# Reshaping a minibinder for a Bacillus RapH N-terminal domain-containing protein

The target is a RapH N-terminal domain-containing protein from Bacillus, possibly just one domain of it: MGTIAAPVVGQKINEWYRHIKRLNVTDAEILRNEVKNELDLMEEDEQVVLYFQLMEFRHEQMLEYVNPSKNTVNKADYLRAVEGEGKRLTGIMEYYFNFFRGMYEFSKGEYIKSYYILSLCRKKT

The starting design is a minibinder of 75 residues: DLPIMKELLDRLKELDKKLNPDTTESEAIKAAFDLAEKVLKENKSDSPKVRKELQTIAFGFIMEVIASGKVRPDN

Predicted structure:
Amino acid sequence: MGTIAAPVVGQKINEWYRHIKRLNVTDAEILRNEVKNELDLMEEDEQVVLYFQLMEFRHEQMLEYVNPSKNTVNKADYLRAVEGEGKRLTGIMEYYFNFFRGMYEFSKGEYIKSYYILSLCRKKT
Amino acid sequence: DLPIMKELLDRLKELDKKLNPDTTESEAIKAAFDLAEKVLKENKSDSPKVRKELQTIAFGFIMEVIASGKVRPDN
């Protein structure tokens, strides 16, 4: 019956991403499921939901690296879902969207596009 | 090929320790892709798919390095 605070879920997504980056598949799978369950109990928060959707894409990208013969998920659909809802991407969410899109385009051999996306991620100081 | 990919991640982590404000973006980019090629050759892989995966990991590393501002932009 309790409501989970959005920052608490956001921190679990941070932990999930850390395992994804390290290719710790088992831990990443556990955390993905925990985040999914906690989202159902979380107070409404659009940014954490967008963060989750971006991380779902990154998770599927990890699975393709590890075992491409088992990957049946269309990763482009995850990105399109975020684009359709996140027209007002700002700050850290805009960074993650471009970061993950850059990796995706690079993996498809779209090198000109991927390096352009890299320039969008550059620190603006 | 999870072991080969984790080997590259370990080497990129060591490269990251060597980066500093005197390193240019181009130097960091070359170093990361050179590591991917070195790992391929040391593991005697001839798979274009594995090469692409290692290059993509190196590109993700490059994006993190450049986004963090820890290296110097090229002129």
């Amino acid at each position: 019956m309790g409501t989970i605070a959005a920052p608490v879920v956001g921190q679990k997504i941070n932990e999930w991403y850390r395992h994804i980056k390290r290719l710790n598949v088992t831990d990443a799978e556990i955390l993905r499921n925990e985040v999914k369950n906690e989202l159902d109990l979380m107070e409404e928060d659009e940014q954490v939901v967008l963060y989750f959707q971006l991380m779902e894409f990154r998770h599927e990208q990890m699975l393709e690296y590890v075992n491409p013969s088992k990957n049946t998920v269309n990763k482009a659909d995850y990105l399109r879902a975020v684009e359709g809802e996140g027209k007002r991407l700002t700050g850290i969410m805009e960074y993650y969207f471009n970061f993950f899109r850059g990796m995706y385009e690079f993996s498809k051999g779209e090198y000109i596009k991927s390096y352009y996306i890299l320039s969008l991620c550059r620190k603006k100081t | 090929d999870l072991p080969i990919m984790k080997e590259l991640l370990d080497r990129l982590k060591e490269l990251d320790k060597k980066l500093n404000p005197d390193t240019t973006e181009s130097e960091a980019i070359k170093a990361a892709f050179d590591l991917a090629e070195k790992v391929l050759k040391e593991n005697k892989s001839d798979s274009p798919k594995v090469r692409k995966e290692l290059q993509t990991i190196a590109f993700g590393f490059i994006m993190e390095v450049i986004a963090s501002g820890k290296v110097r932009p090229d002129n």

The site on the target is mostly helical. Binder helix 3 lies along a largely hydrophobic surface formed by target Tyr95, Phe99, Gly102, Phe106 and Leu118, and also reaches target Tyr65. Binder helix 1 covers the area around target Leu23. From helix 2, binder Phe33 meets target Phe106, and binder Glu25 forms a salt bridge with target Arg122.

All structures and binding outcomes here are computational predictions, and none has been measured. Each variant makes one or two swaps in the parent, meaning the best design so far.

## F59I

With F59I, predicted binding suffers. Binder Phe59 sits in the middle of helix 3, its ring nestled among target Gly102, Phe106, Ser114, Tyr115 and Leu118. The isoleucine variant cannot be placed reliably on the target, so its contacts are unknown. Glycine has no side chain and may leave a hollow that a broad ring fills better than a short, branched group. The parent stays.

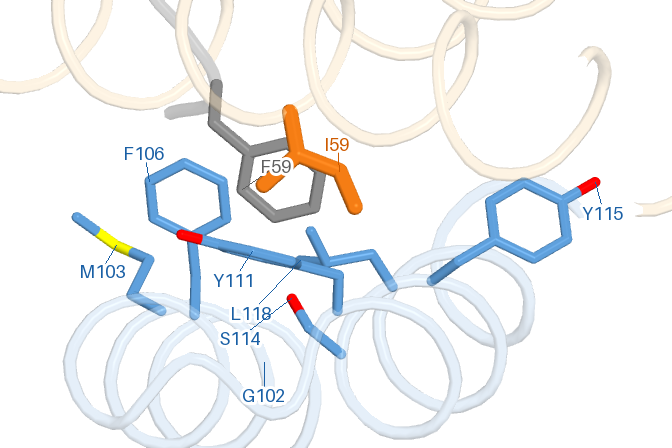
F59I, with the old side chain in gray, the new one in orange and target residues including Gly102, Phe106 and Leu118 in blue. Throughout, dashed lines are the polar contacts of just the one model drawn; the text goes by what most predictions agree on, which may be fewer bonds.

## M63Q

Next to the parent, the M63Q variant is predicted to bind worse. Binder Met63, one turn along from Phe59, rests against target Phe99, Gly102 and Leu118. Glutamine has a similar reach but ends in a polar amide, which probably costs energy to bury among these neighbors. No dependable pose emerges, and the swap is dropped.

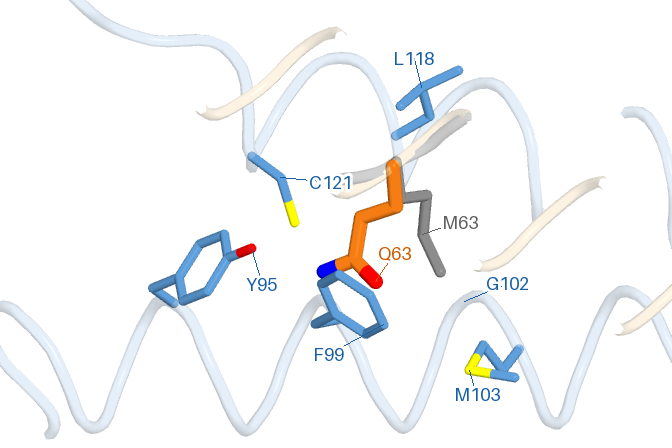
M63Q laid onto the parent's pose, beside target Phe99, Gly102 and Leu118.

## M63H

The model says M63H weakens the interface. Histidine puts a rigid, polar ring where flexible methionine meets target Phe99 and Leu118. Either its shape or its polarity could be the trouble, but the modelled complex is too uncertain to tell. The parent is unchanged.

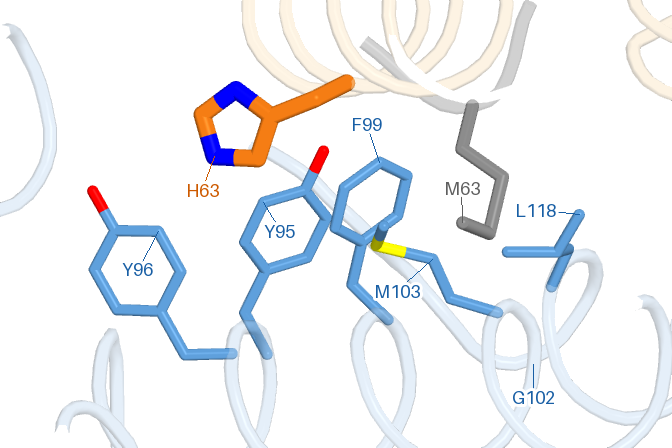
M63H with target Tyr95, Phe99, Met103 and Leu118.

## M63V and A67S

Together, M63V and A67S are computed to be unfavorable. In the parent, binder Met63 contacts the patch around target Phe99, while binder Ala67, a turn later, touches target Tyr95 and Cys121. The pair shortens one side chain and adds a hydroxyl to the other. The variant has no trustworthy placement, and this comparison cannot assign the loss to either swap. The pair is set aside.

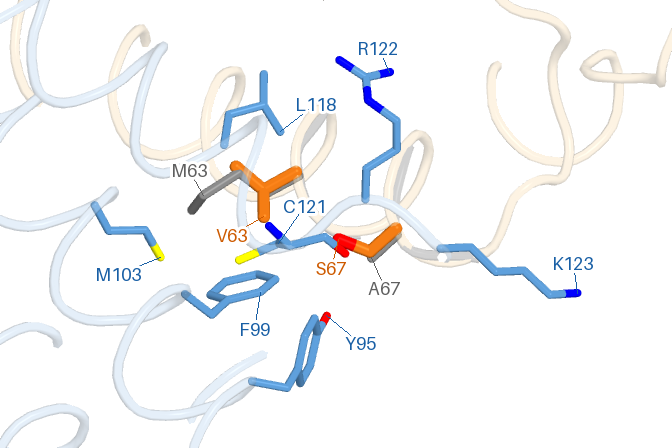
M63V and A67S laid onto the parent's pose, near target Tyr95, Phe99, Leu118 and Cys121.

## F33W

Modelled binding declines with F33W. Binder Phe33 reaches from helix 2 to target Phe106, a ring that binder Gln55, Thr56 and Phe59 also touch. Tryptophan is still aromatic but may be too bulky for this shared space, though there is no reliable structure to confirm a clash. Phenylalanine stays.

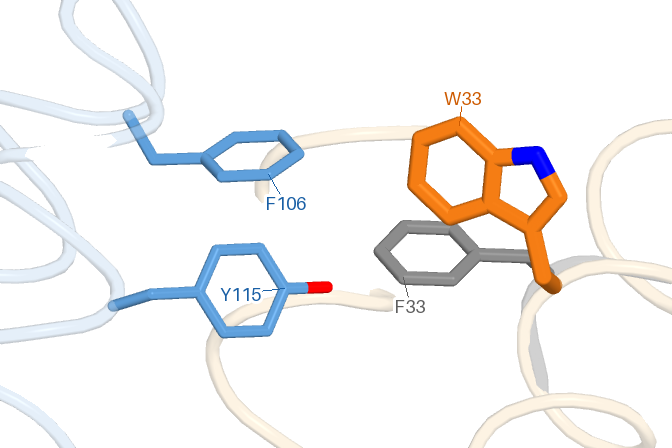
F33W laid onto the parent's pose, with target Phe106 and Tyr115.

## F59M

Compared with the parent, F59M is expected to bind less well. Methionine is hydrophobic and flexible, yet it lacks the flat face that binder Phe59 brings to target Phe106 and Tyr115. Its own contacts are unresolved. Taken with F59I, the result suggests that greasiness alone is not enough here, and the parent keeps its ring.

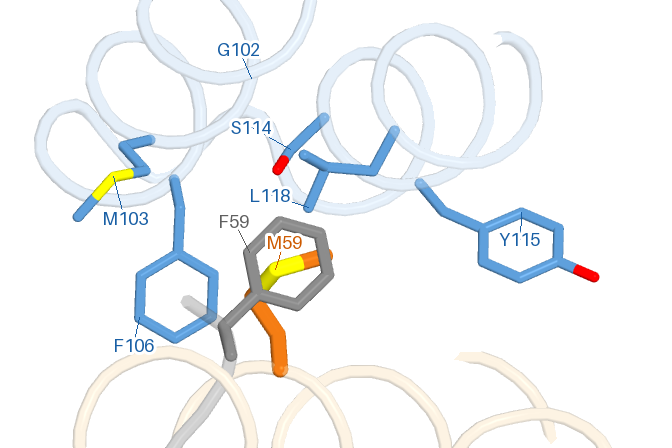
F59M among target Gly102, Phe106, Tyr115 and Leu118.

## L9M

According to the model, L9M weakens the interface. Binder Leu9, on helix 1, leans against target Arg22 and Leu23. A branched leucine may fit there more snugly than a floppy methionine, although the variant's position is too doubtful to check. The starting design remains the parent.

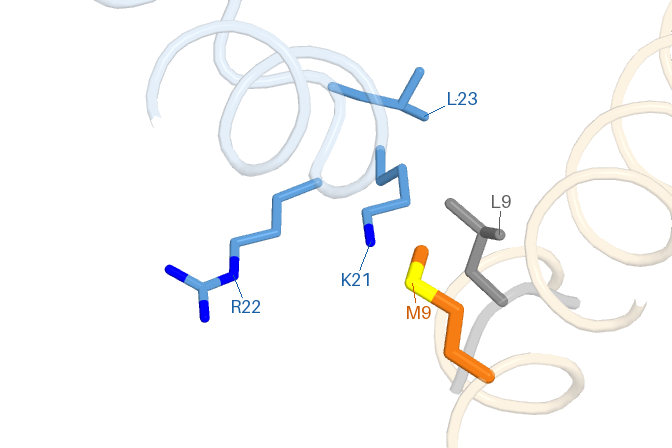
L9M beside target Lys21, Arg22 and Leu23.

## M63V

On its own, M63V is predicted to be strongly favorable. Binder Val63 keeps methionine's contacts with target Phe99 and Leu118, gives up Gly102 and picks up Cys121. Nearby, binder Phe59 gains target Met103, while binder Ala67 loses Cys121.

A compact hydrophobic side chain plausibly lets helix 3 seat better, whereas glutamine and histidine are both larger and more polar. The same valine fares poorly when paired with A67S, so a losing pair can hide a useful swap. This variant becomes the parent.

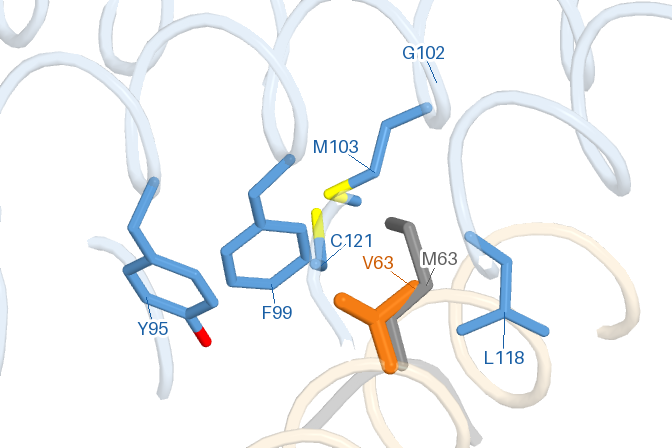
M63V with target Phe99, Gly102, Leu118 and Cys121.

## F59M and G60Q

With F59M and G60Q, predicted binding suffers badly. The first swap removes the binder ring that now also reaches target Met103. The second puts a long polar side chain at binder Gly60, which only grazes target Phe99 and Met103 and may have little room to spare. No credible pose results. F59M already hurts the starting design, but its share of this loss is unknown. Neither swap is kept.

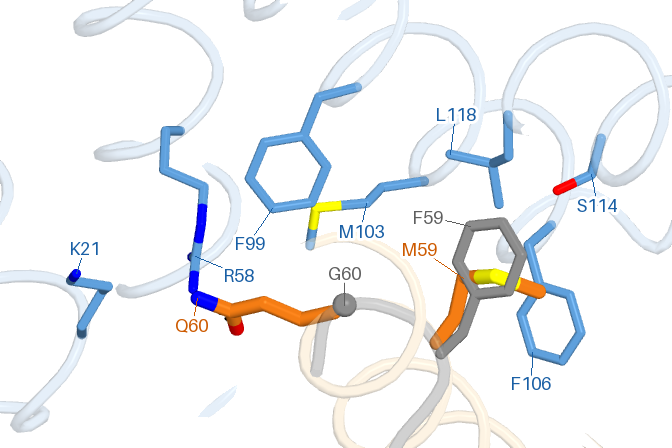
F59M and G60Q near target Phe99, Met103, Phe106 and Leu118.

## K6E and K52T

Next to the parent, the variant with K6E and K52T is predicted to bind far worse. Binder Lys6 lies against target Leu23 and hydrogen bonds to Asn24, while binder Lys52 touches target Ser107. The swaps remove both long, positive side chains and add a negative charge. Lost reach or altered charge could matter, but the variant's contacts cannot be read with confidence. The parent stands.

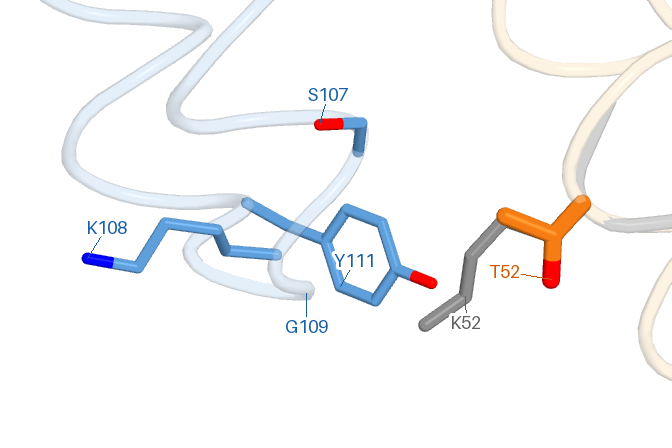
K52T laid onto the parent's pose, with target Ser107, Lys108 and Tyr111.

## T56I and I62G

The model says T56I with I62G greatly weakens the interface. Binder Thr56 touches target Tyr65 and Phe106, whereas binder Ile62 merely brushes target Leu118. Glycine tends to destabilize helices, so I62G could hurt despite its small role at the surface, and isoleucine might crowd position 56. With no settled pose, both explanations stay open, and the pair is dropped.

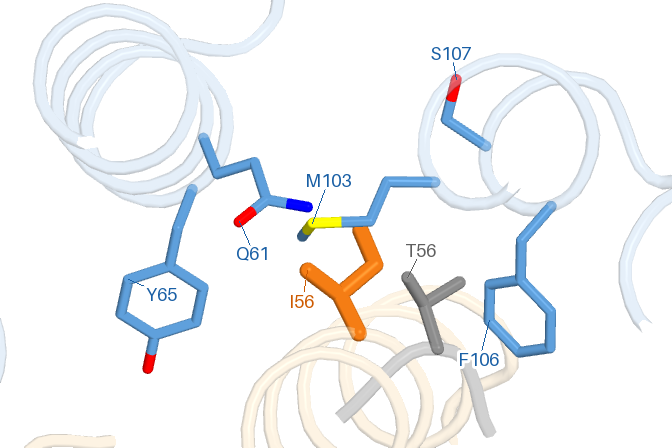
T56I among target Tyr65, Met103, Phe106 and Ser107.

## F59L and I66W

The computed verdict on F59L with I66W is strongly unfavorable. Leucine replaces the binder's central aromatic ring, and tryptophan adds considerable bulk where binder Ile66 meets target Leu118 and Arg122. The model cannot place this variant convincingly, and either swap may be responsible. The outcome is at least consistent with the other losses at binder Phe59. Neither swap carries forward.

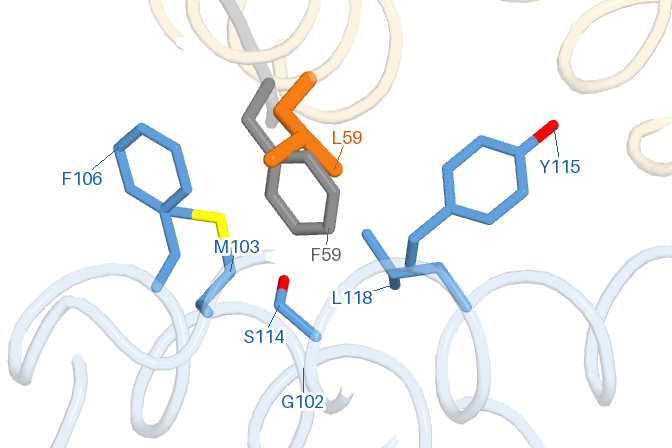
F59L with target Gly102, Met103, Phe106 and Leu118.

## K6R and E53V

With K6R and E53V, predicted binding improves. Binder Arg6 hydrogen bonds to the backbone of target Leu23, replacing lysine's packing there and its bond to target Asn24. Binder Val53 touches target Tyr65 as glutamate does, but offers the ring an uncharged, hydrophobic surface. Binder Thr56 shifts from target Tyr65 to Met103, and binder Ile57 comes into contact with Tyr65.

The new hydrogen bond and the greasier setting for the tyrosine are both plausible contributors. Neither swap is tried alone, and both enter the new parent.

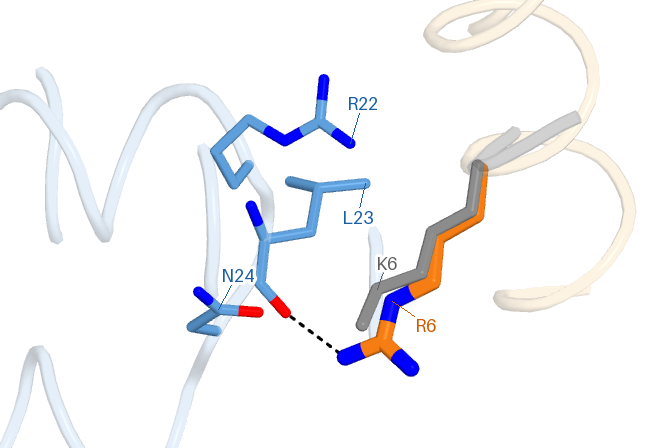
K6R beside target Arg22, Leu23 and Asn24.

## K49H

Against that parent, the K49H variant is expected to bind better. Binder Lys49, early in helix 3, touches target Pro68 in the starting design but has no consistent partner in the current parent. Histidine settles against target Tyr65 and Pro68 and hydrogen bonds to the Tyr65 backbone.

A compact ring that can both pack and bond seems to suit this spot. That apparently outweighs the loss of a hydrogen bond from binder Lys52 to target Tyr111, and of the contact between binder Ile57 and target Tyr65. K49H carries forward.

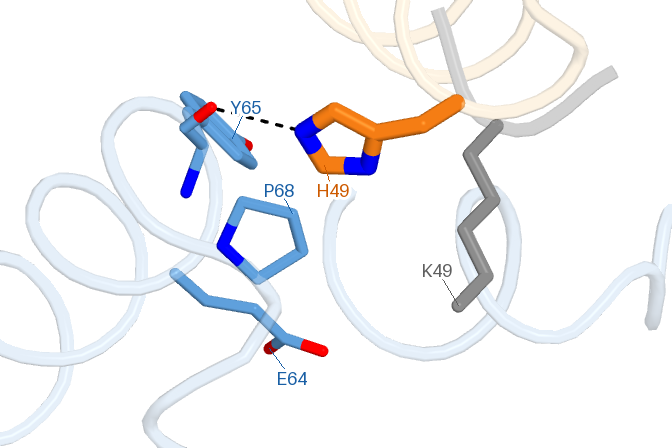
K49H with target Glu64, Tyr65 and Pro68.

## A67S

In the model, A67S leaves the interface about as strong as before. Binder Ser67 keeps alanine's contact with target Tyr95 and adds a hydrogen bond to it. That bond may only repay the cost of taking the hydroxyl out of water, and the parent keeps alanine. The contacts do not explain why serine is harmless here yet costly alongside M63V in the starting design.

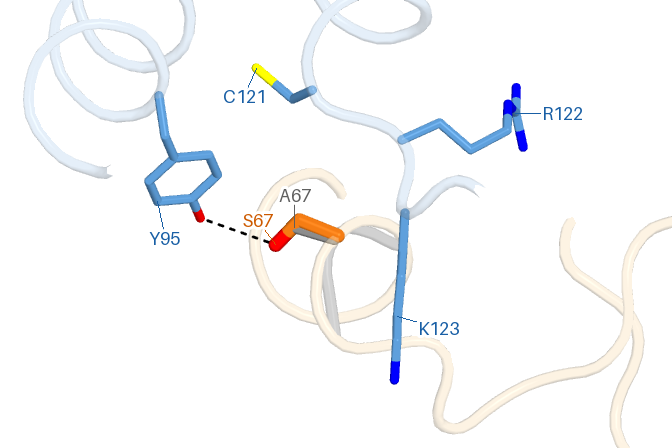
A67S near target Tyr95, Cys121 and Arg122.

## Q55K and I57L

Q55K with I57L comes out as favorable in the prediction. Binder Lys55 lies against target Phe106, as glutamine does, probably using the hydrocarbon part of its side chain. Binder Leu57 reaches target Tyr65, which the parent's isoleucine does not hold steadily. That regained contact is a tempting explanation, but the credit belongs to the pair. This variant becomes the parent.

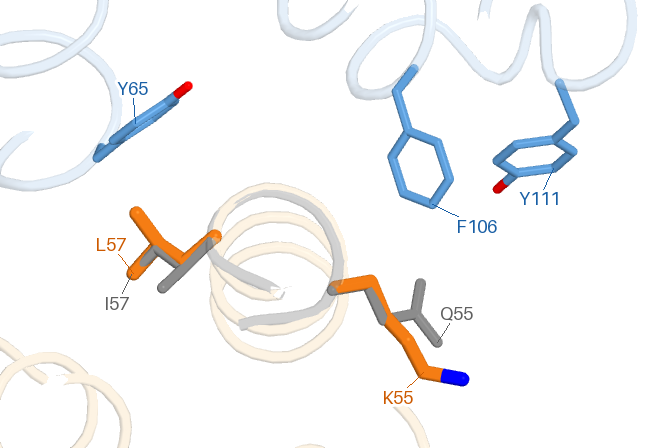
Q55K and I57L with target Tyr65, Phe106 and Tyr111.

## V53P and V63N

Predicted binding falls sharply with V53P and V63N. Binder Asn63 keeps target Leu118 and hydrogen bonds to Arg122, but loses valine's contacts with Phe99 and Cys121. Binder Pro53 still touches target Tyr65 and adds Pro68. Elsewhere, binder Thr56 regains Tyr65, but binder His49 loses both its packing and its hydrogen bond there, and binder Met5 loses target Leu23.

Proline may distort the start of helix 3, while asparagine brings polarity to a hydrophobic patch. Their separate costs are unknown, and the parent stays.

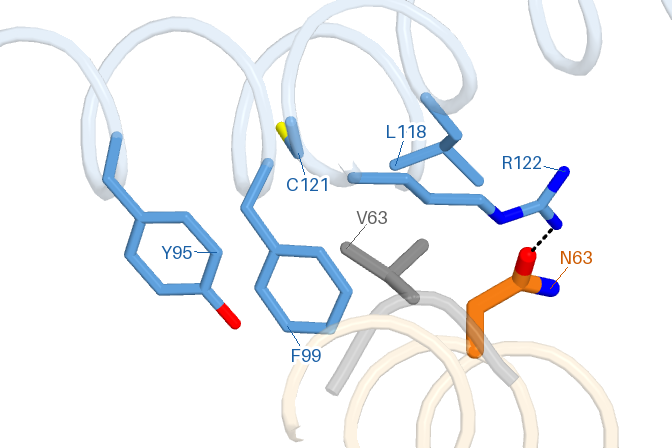
V63N among target Phe99, Leu118, Cys121 and Arg122.

## The resulting design

The best design carries K6R, K49H, E53V, Q55K, I57L and M63V. It is predicted to bind far better than the start, and its interface is modelled with confidence.

Its sequence is: DLPIMRELLDRLKELDKKLNPDTTESEAIKAAFDLAEKVLKENKSDSPHVRKVLKTLAFGFIVEVIASGKVRPDN

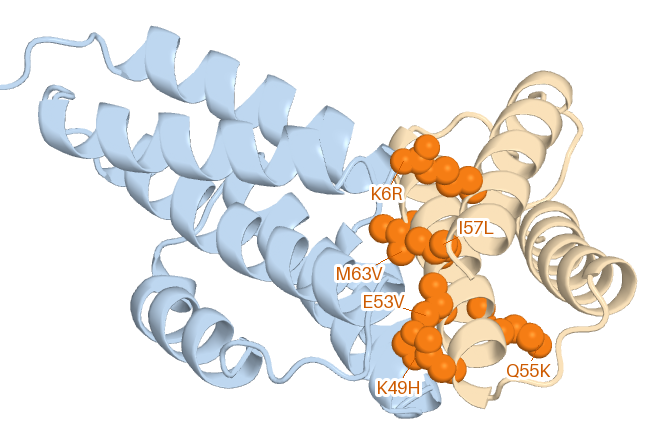
The whole final complex, with the target in pale blue, the binder in pale orange and side chains that differ from the start as orange spheres.

## What this target wants from a binder

The predictions favor a hydrophobic face on binder helix 3, with phenylalanine at position 59 over target Gly102, Met103 and Phe106, and a compact valine at 63 against target Phe99, Leu118 and Cys121. Around target Tyr65, they favor binder His49, which both packs and bonds to the backbone. Hydrophobic Val53 and Leu57 on the binder join it there, though each arrives in a paired swap, with Arg6 and Lys55 respectively.

At the edges, binder Arg6 bonds to the backbone of target Leu23, while binder Leu2, Met5 and Leu9 cluster around that residue. Binder Phe33 and Lys55 meet target Phe106. Salt bridges link binder Glu25 to target Arg122 and binder Glu64 to target Lys21, although no swap tests them.

The predictions disfavor aliphatic replacements for binder Phe59, polar side chains at 63, tryptophan at 33 and methionine at 9. Introducing glycine or proline into helix 3 also looks risky, though that evidence comes only from paired swaps.